# Reshaping a minibinder against a Sphingomonas thermostable hemolysin

The target, a thermostable hemolysin from Sphingomonas or possibly one domain of it, had this sequence: MQAAAVRQLIERRYAIVHGAVPAVEYPHFCVVDPGGRKGPSAALGFRVASTERLFLEDYLDDPIEAVVSSAFGRAIDRRRIVEIGAHASDRSRATIALWARTARHLDGVADVAVAVLTEPLRSMFARLGISILEICDADPSRLPNGAEKWGQYYDQSPRVCAGLIAPARPKLAGFDDGLVGICA

The starting design was a 65-residue minibinder: DNDEEFDKLFDIFLEILDAKDKEGAKKFVKKLQKLVKKAKKDGKNPSFIRFLKALVEILRNFLKQ

Predicted structure:
């Protein structure tokens, strides 16, 4: 599957929903592609924290492993933390299928997923009974370029959040269909 | 493929939970349980059946609160 097609999808959805095209890239993607000429219809990106600084660490005063360990009350190794971002989807079912497949892929690989989640996404997870810890607001004044490249994104109350992958997986499993793959 | 049906059912489910509509939840659980029985009888995609059962489980937990 073409990384360029996934990037174009993410850029289109951000432009439609937020009025901006952010420049946040990920080495891996989970993708919903119905096949044929339509191309991918939903995607999200992820990266492991062990070898690189996370995008969302710009919102934090401490390294992600310290923040996550404090939030869960136990030592959590940076190598067991995954950042999820660059989410794009035009349908609620495609959204939940992406997260379900991503949780299945990462279970056993990482213990904690961290993400900047907008209020609509946090609300969806809450309605599904998935436990998510909200750490702090994603304050745009902390970014090198400020909020200007993100358009209306900050109007949706994005927050840095953390969740345990293993407990979330069975709650998402019913939504995992066979149409979601991993790119790169 | 049942993508359109998945979308409609999921949207109704989310709307019920967002509105905290317990009466709607009770009615929708009955509808979903009928759909599970029909889907099993018709030999529908196991993914669709798992989806329906997941919605029922979540709605039942909501109704117990």
């Amino acid at each position: 599957m073409q990384a360029a097609a996934v990037r174009q999808l993410i850029e289109r959805r951000y432009a439609i929903v937020h009025g901006a095209v952010p420049a946040v890239e990920y080495p891996h993607f989970c993708v919903v592609d119905p096949g044929g000429r339509k191309g991918p219809s939903a995607a999200l990106g992820f990266r492991v924290a062990s070898t690189e600084r996370l995008f969302l660490e710009d919102y934090l005063d401490d390294p992600i492993e310290a923040v996550v360990s404090s939030a869960f009350g136990r030592a959590i190794d940076r190598r067991r933390i995954v950042e999820i971002g660059a989410h794009a989807s035009d349908r609620s079912r495609a959204t939940i299928a992406l997260w379900a497949r991503t949780a299945r892929h990462l279970d056993g690989v990482a213990d904690v997923a961290v993400a900047v989640l907008t209020e609509p996404l946090r609300s969806m997870f809450a309605r599904l009974g998935i436990s998510i810890l909200e750490i702090c607001d994603a304050d745009p004044s902390r970014l090198p370029n400020g909020a200007e490249k993100w358009g209306q994104y900050y109007d949706q109350s994005p927050r840095v959040c953390a969740g345990l992958i293993a407990p979330a997986r069975p709650k998402l499993a019913g939504f995992d269909d066979g149409l979601v793959g991993i790119c790169a | 493929d049942n993508d359109e049906e998945f979308d409609k059912l999921f949207d109704i489910f989310l709307e019920i939970l967002d509105a905290k509509d317990k009466e709607g939840a009770k009615k929708f659980v009955k509808k979903l349980q009928k759909l599970v029985k029909k889907a099993k009888k018709d030999g529908k995609n196991p993914s669709f059946i798992r989806f329906l059962k997941a919605l029922v489980e979540i709605l039942r937990n909501f109704l117990k609160q």

The target site combined helical residues (S92, R93, I96, R127, L128, K171) with loops (P34 to G36, R91, A173 to F175, D177, G178). The binder met it with its first and third helices. All structures and binding outcomes here were computed, not measured. Each mutant carried two swaps in the binder and was compared with the reference, the best design up to that point.

## Mutant 1

The swaps were L to Y at position 17, which packed against target R127, and R to T at position 50, which grazed target G174 and D176. The mutant was predicted to bind much more weakly. With no reliable pose, the cause was unclear, though tyrosine may have fitted poorly where leucine lay.

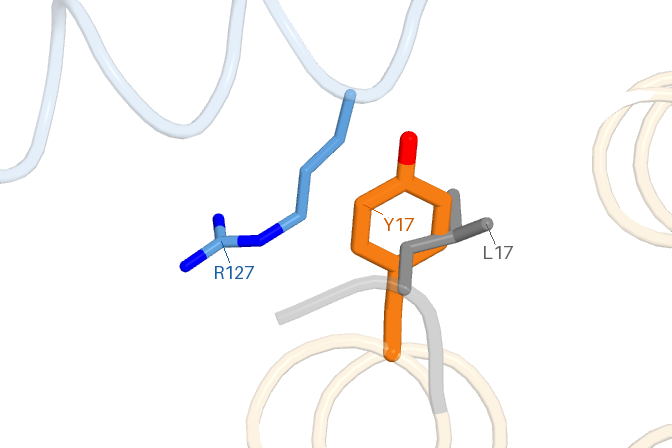
L to Y at position 17 beside target R127, with the old side chain gray, the new one orange and target residues blue. Each close-up shows one of several predicted models, with close polar atoms joined by dashes; the text goes by what most predictions agree on, which may be fewer bonds.

## Mutant 2

Next came F to G at position 10, which rested on target S92, R93, I96 and F175, and L to W at position 17, beside target R127. The calculation strongly disfavored the pair and found no convincing complex. Glycine probably emptied a central hydrophobic contact and loosened the first helix, although the bulky tryptophan could also have interfered.

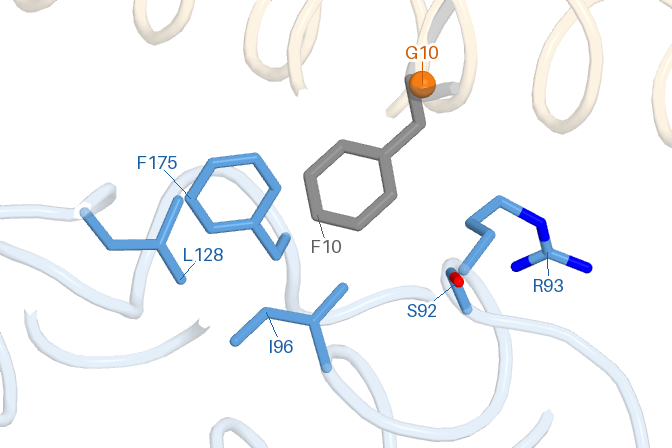
F to G at position 10, overlaid on the reference pose, with target S92, R93, I96, L128 and F175.

## Mutant 3

D to Y at position 3 replaced a salt bridge partner of target R93, while A to L at position 54 enlarged a residue touching target G174 and F175. This was a poorer predicted binder. Y3 hydrogen-bonded to the backbone of target P34 and G178, and L54 kept alanine's partners. Losing the salt bridge, or bringing binder K20 near the like-charged target R127, may have outweighed the gains.

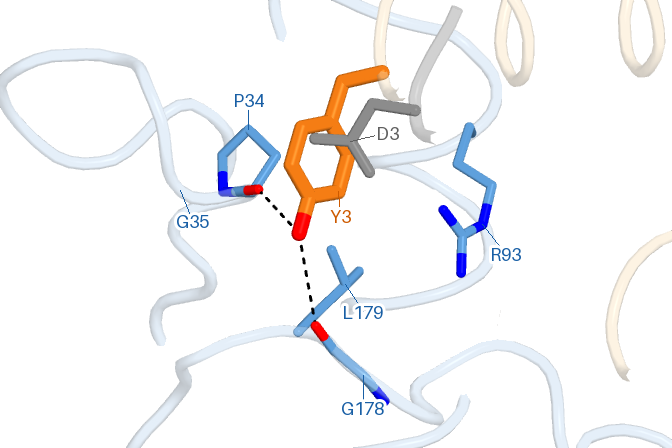
D to Y at position 3, with target P34, G35, R93, G178 and L179.

## Mutant 4

This mutant combined D to E at position 18, against target R127, with L to Q at position 55, against target F175. Predicted binding was essentially unchanged. The longer E18 formed a salt bridge with R127, whereas Q55 kept only a glancing contact with F175. A gain may have offset a loss, or neither mattered much.

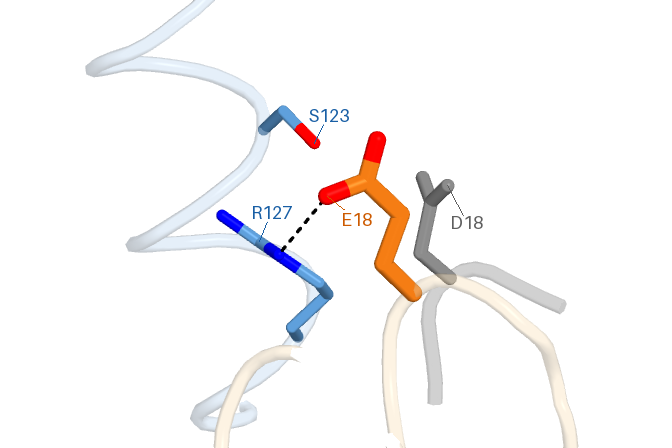
D to E at position 18, with target S123 and R127.

## Mutant 5

D to F at position 1 altered a loop residue with no lasting target contact. F to L at position 51 altered one that packed on target F175 and made a backbone hydrogen bond with target G174. Together they were expected to hurt badly, and no dependable pose emerged. The lost ring at 51 seemed the likelier cause, since leucine offers F175 less surface.

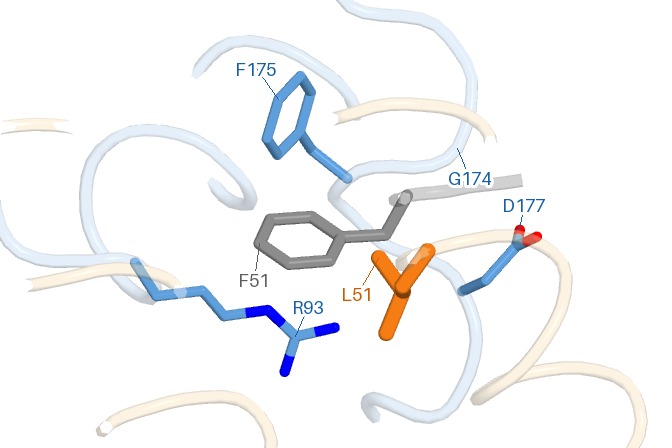
F to L at position 51, with target R93, G174, F175 and D177.

## Mutant 6

Here the swaps were F to W at position 6, which lay on target R93, and R to L at position 50, at the fringe of target G174 and D176. The calculation showed no real preference. W6 retained R93 and reached target D177, while L50 only brushed G174. Apparently the larger ring fitted, and this reference could do without arginine at 50.

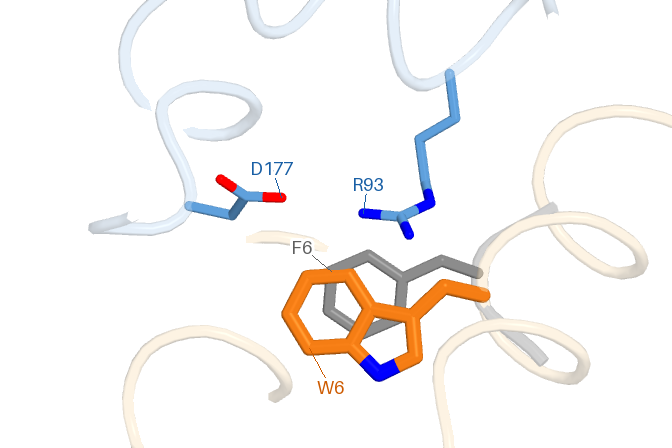
F to W at position 6, with target R93 and D177.

## Mutant 7

Two aspartates changed: D to S at position 3, paired with target R93, and D to G at position 18, packed on target R127. The mutant was predicted to bind more tightly and became the reference. S3 hydrogen-bonded to target R91, and G18 scarcely reached R127. Elsewhere, binder L14 packed on target M124 and binder R50 formed a salt bridge with target D177. Smaller side chains may have let the binder settle into these contacts.

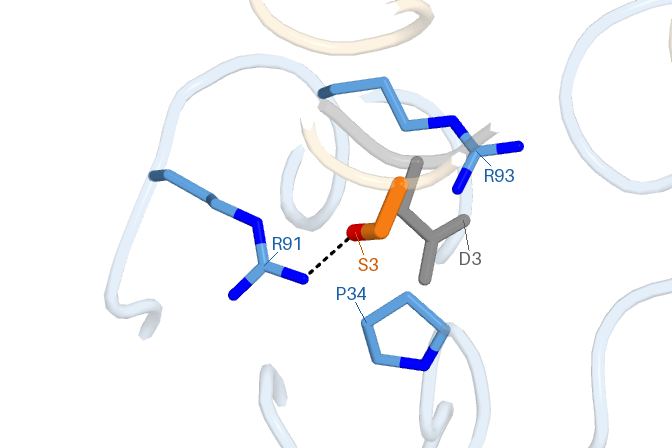
D to S at position 3, with target P34, R91 and R93.

## Mutant 8

F to T at position 10 changed the residue covering target S92, R93, I96 and F175. L to Q at position 14 changed one that packed on target M124 and made a backbone hydrogen bond to target R127. The result was a far poorer predicted binder, without a trustworthy pose. Two polar replacements probably disrupted the first helix's hydrophobic face.

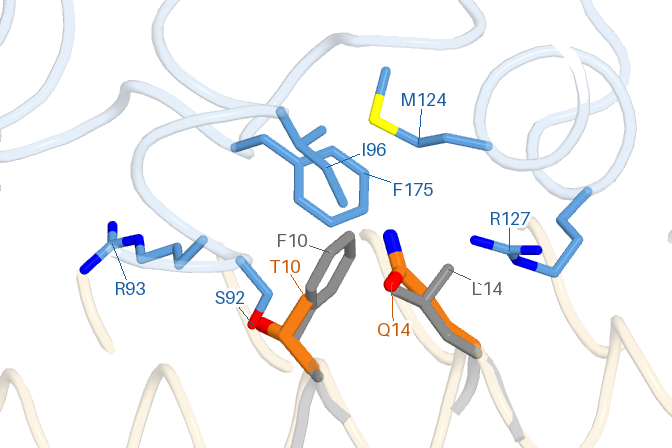
F to T at position 10 and L to Q at position 14, with target S92, R93, I96, M124, R127 and F175.

## Mutant 9

The swaps were F to H at position 13, which packed on target L128, and R to Y at position 50, now salt-bridged to target D177. They were heavily disfavored by the calculation, which could not place the binder with confidence. Histidine is a more polar neighbor for leucine, and tyrosine cannot form the salt bridge, so either could have contributed.

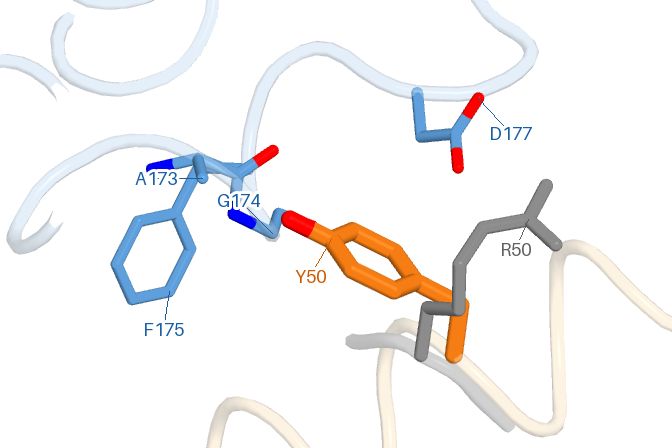
R to Y at position 50, overlaid on the reference pose, with target A173, G174, F175 and D177.

## Mutant 10

F to M at position 6, on target R93, accompanied N to E at position 61, which had no steady partner. This mutant was predicted to bind much more tightly, and both swaps were carried forward. M6 still packed on R93, and E61 formed a salt bridge with target K171. R93 also gained a backbone hydrogen bond with binder S3 and a salt bridge with binder D7. Flexible methionine may have eased those interactions, but its share could not be separated from the glutamate's.

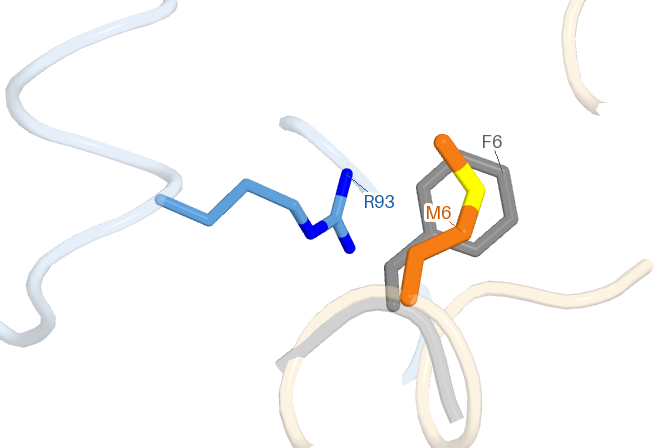
F to M at position 6, with target R93.

## Mutant 11

F to I at position 10, against target S92, R93, I96 and F175, was paired with K to E at position 27, on the second helix and clear of the target. The pair was expected to help, giving a new reference. I10 kept the same partners, E27 made no steady contact, and binder L14 shifted from target M124 to I96. Compact but still hydrophobic, isoleucine perhaps made room for L14, though an indirect effect of E27 remained possible.

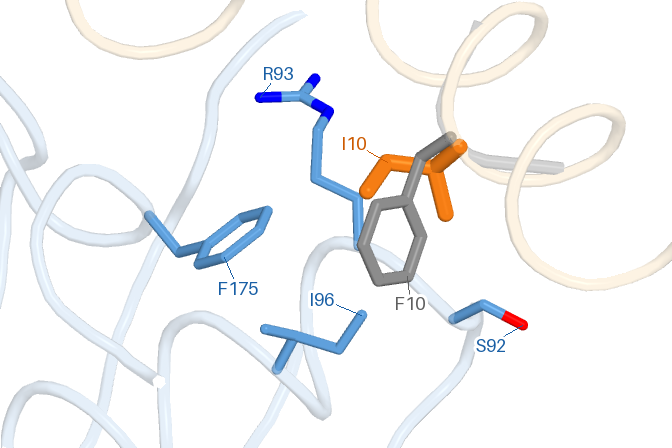
F to I at position 10, with target S92, R93, I96 and F175.

## Mutant 12

Two starting residues returned: S to D at position 3, hydrogen-bonded to target G35 and R93, and I to F at position 10, on target S92, R93, I96 and F175. Weaker binding was predicted. D3 made salt bridges with target R91 and R93 but lost the G35 hydrogen bond, and binder L14 moved from target I96 back to M124. Close fit seemed to count for more than added charge pairs.

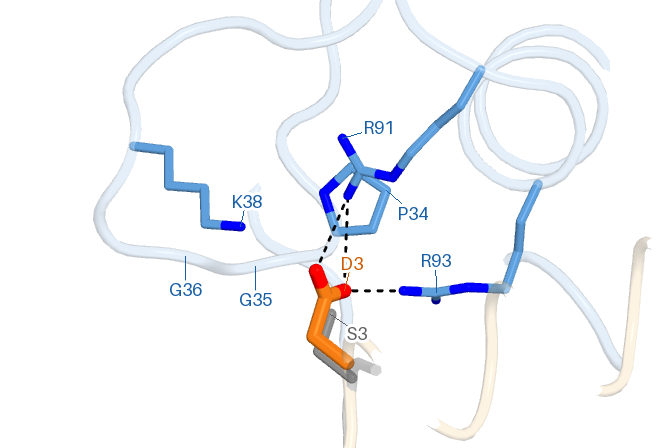
S to D at position 3, with target P34, G35, G36, K38, R91 and R93.

## Mutant 13

S to I at position 3 replaced the hydrogen-bonding partner of target G35 and R93, and F to L at position 13 shrank the residue on target L128. The calculation disfavored this mutant. I3 packed on target G35 and G36 without hydrogen bonds, L13 hardly reached L128, and binder L14 left target I96. Both the hydroxyl and the ring were plausibly missed.

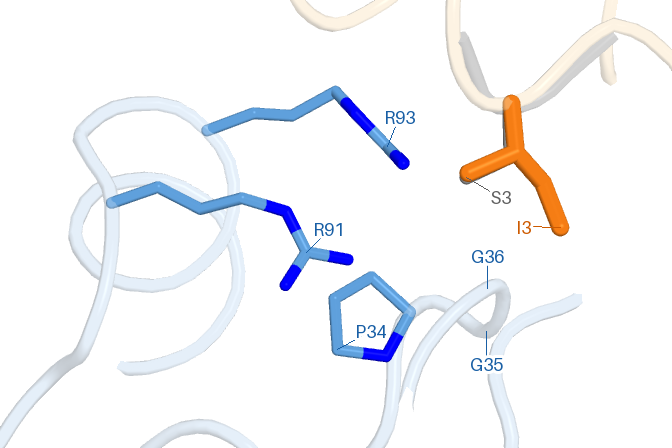
S to I at position 3, with target P34, G35, G36, R91 and R93.

## Mutant 14

This mutant carried M to F at position 6, on target R93, and L to K at position 17, on target R127. Predicted binding was far weaker, with no credible pose. Earlier references had accommodated F6, so suspicion fell mainly on lysine, which would place a positive charge beside an arginine.

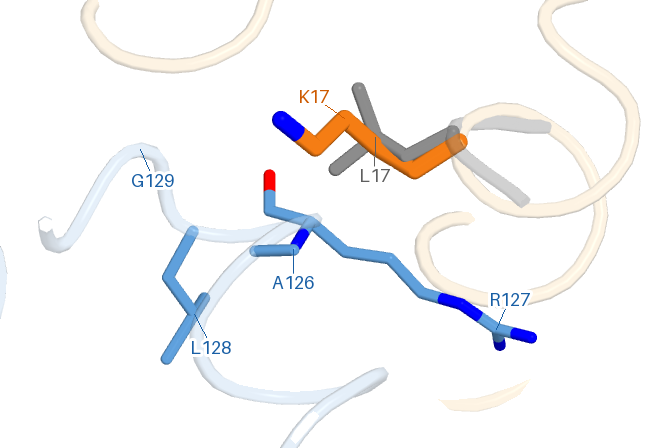
L to K at position 17, overlaid on the reference pose, with target A126, R127, L128 and G129.

## Mutant 15

The swaps were F to M at position 13, on target L128, and I to T at position 58, on target L128 and F175. The combination was expected to hurt greatly. M13 packed on F175 instead, T58 only skimmed its partners, and binder S3 traded its hydrogen bonds with target G35 and R93 for one with R91. Thinning the hydrophobic cover over L128 probably unsettled the wider interface.

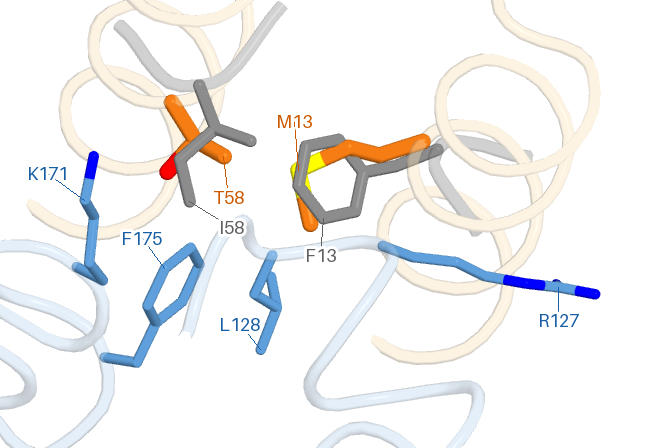
I to T at position 58 and F to M at position 13, with target R127, L128, K171 and F175.

## Mutant 16

F to M at position 13, on target L128, came with E to Q at position 61, by now only lightly touching target K171. This made a poorer predicted binder. M13 made little contact with L128, Q61 stayed marginal to K171, and binder L14 lost target I96. The missing ring or charge could explain the decline. The steeper fall in mutant 15 suggested that I58 mattered.

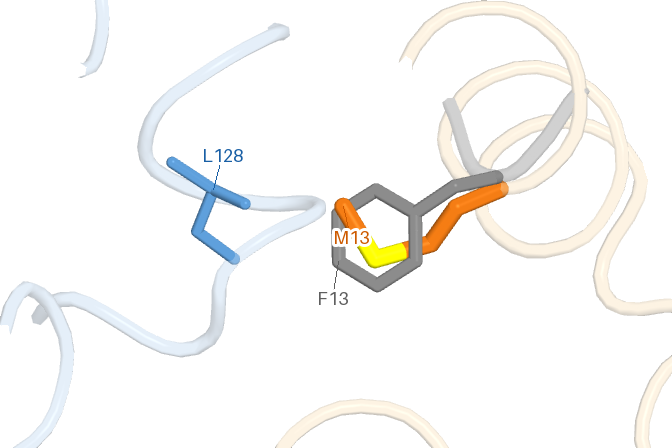
F to M at position 13, with target L128.

## The final design

Mutant 11 was the best overall, with a confidently modelled interface and much tighter predicted binding than the start. It had acquired S3, M6, I10, G18, E27 and E61.

Its sequence was: DNSEEMDKLIDIFLEILGAKDKEGAKEFVKKLQKLVKKAKKDGKNPSFIRFLKALVEILREFLKQ

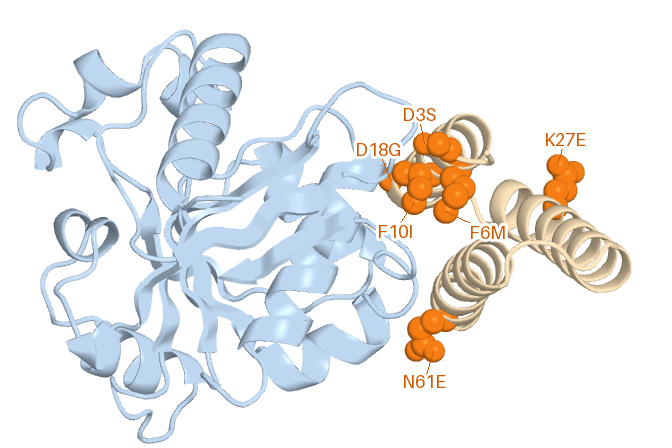
The final complex, with the target pale blue, the binder pale orange and side chains that differ from the start as orange spheres.

## What the target wanted

The predictions favored hydrophobic cover over target I96, L128 and F175, supplied by binder I10, F13, L14, F51 and I58, with L17 against target R127. Position 10 suited isoleucine or phenylalanine, while 13 fared best with its phenylalanine ring.

Around this patch, the favored design placed a small hydrogen-bonding serine at 3 by target G35 and R93, flexible methionine at 6 on R93, and aspartate at 7 against R91 and R93. Binder R50 paired with target D177, and E61 lay near target K171. Positions 18 and 55 appeared more tolerant.

The calculations argued against glycine or polar residues at 10, polar residues at 13, 14 and 58, leucine at 51, and aromatics or lysine at 17. Extra salt bridges did not guarantee better predicted binding. Because swaps always came in pairs, each single-position preference remained an inference.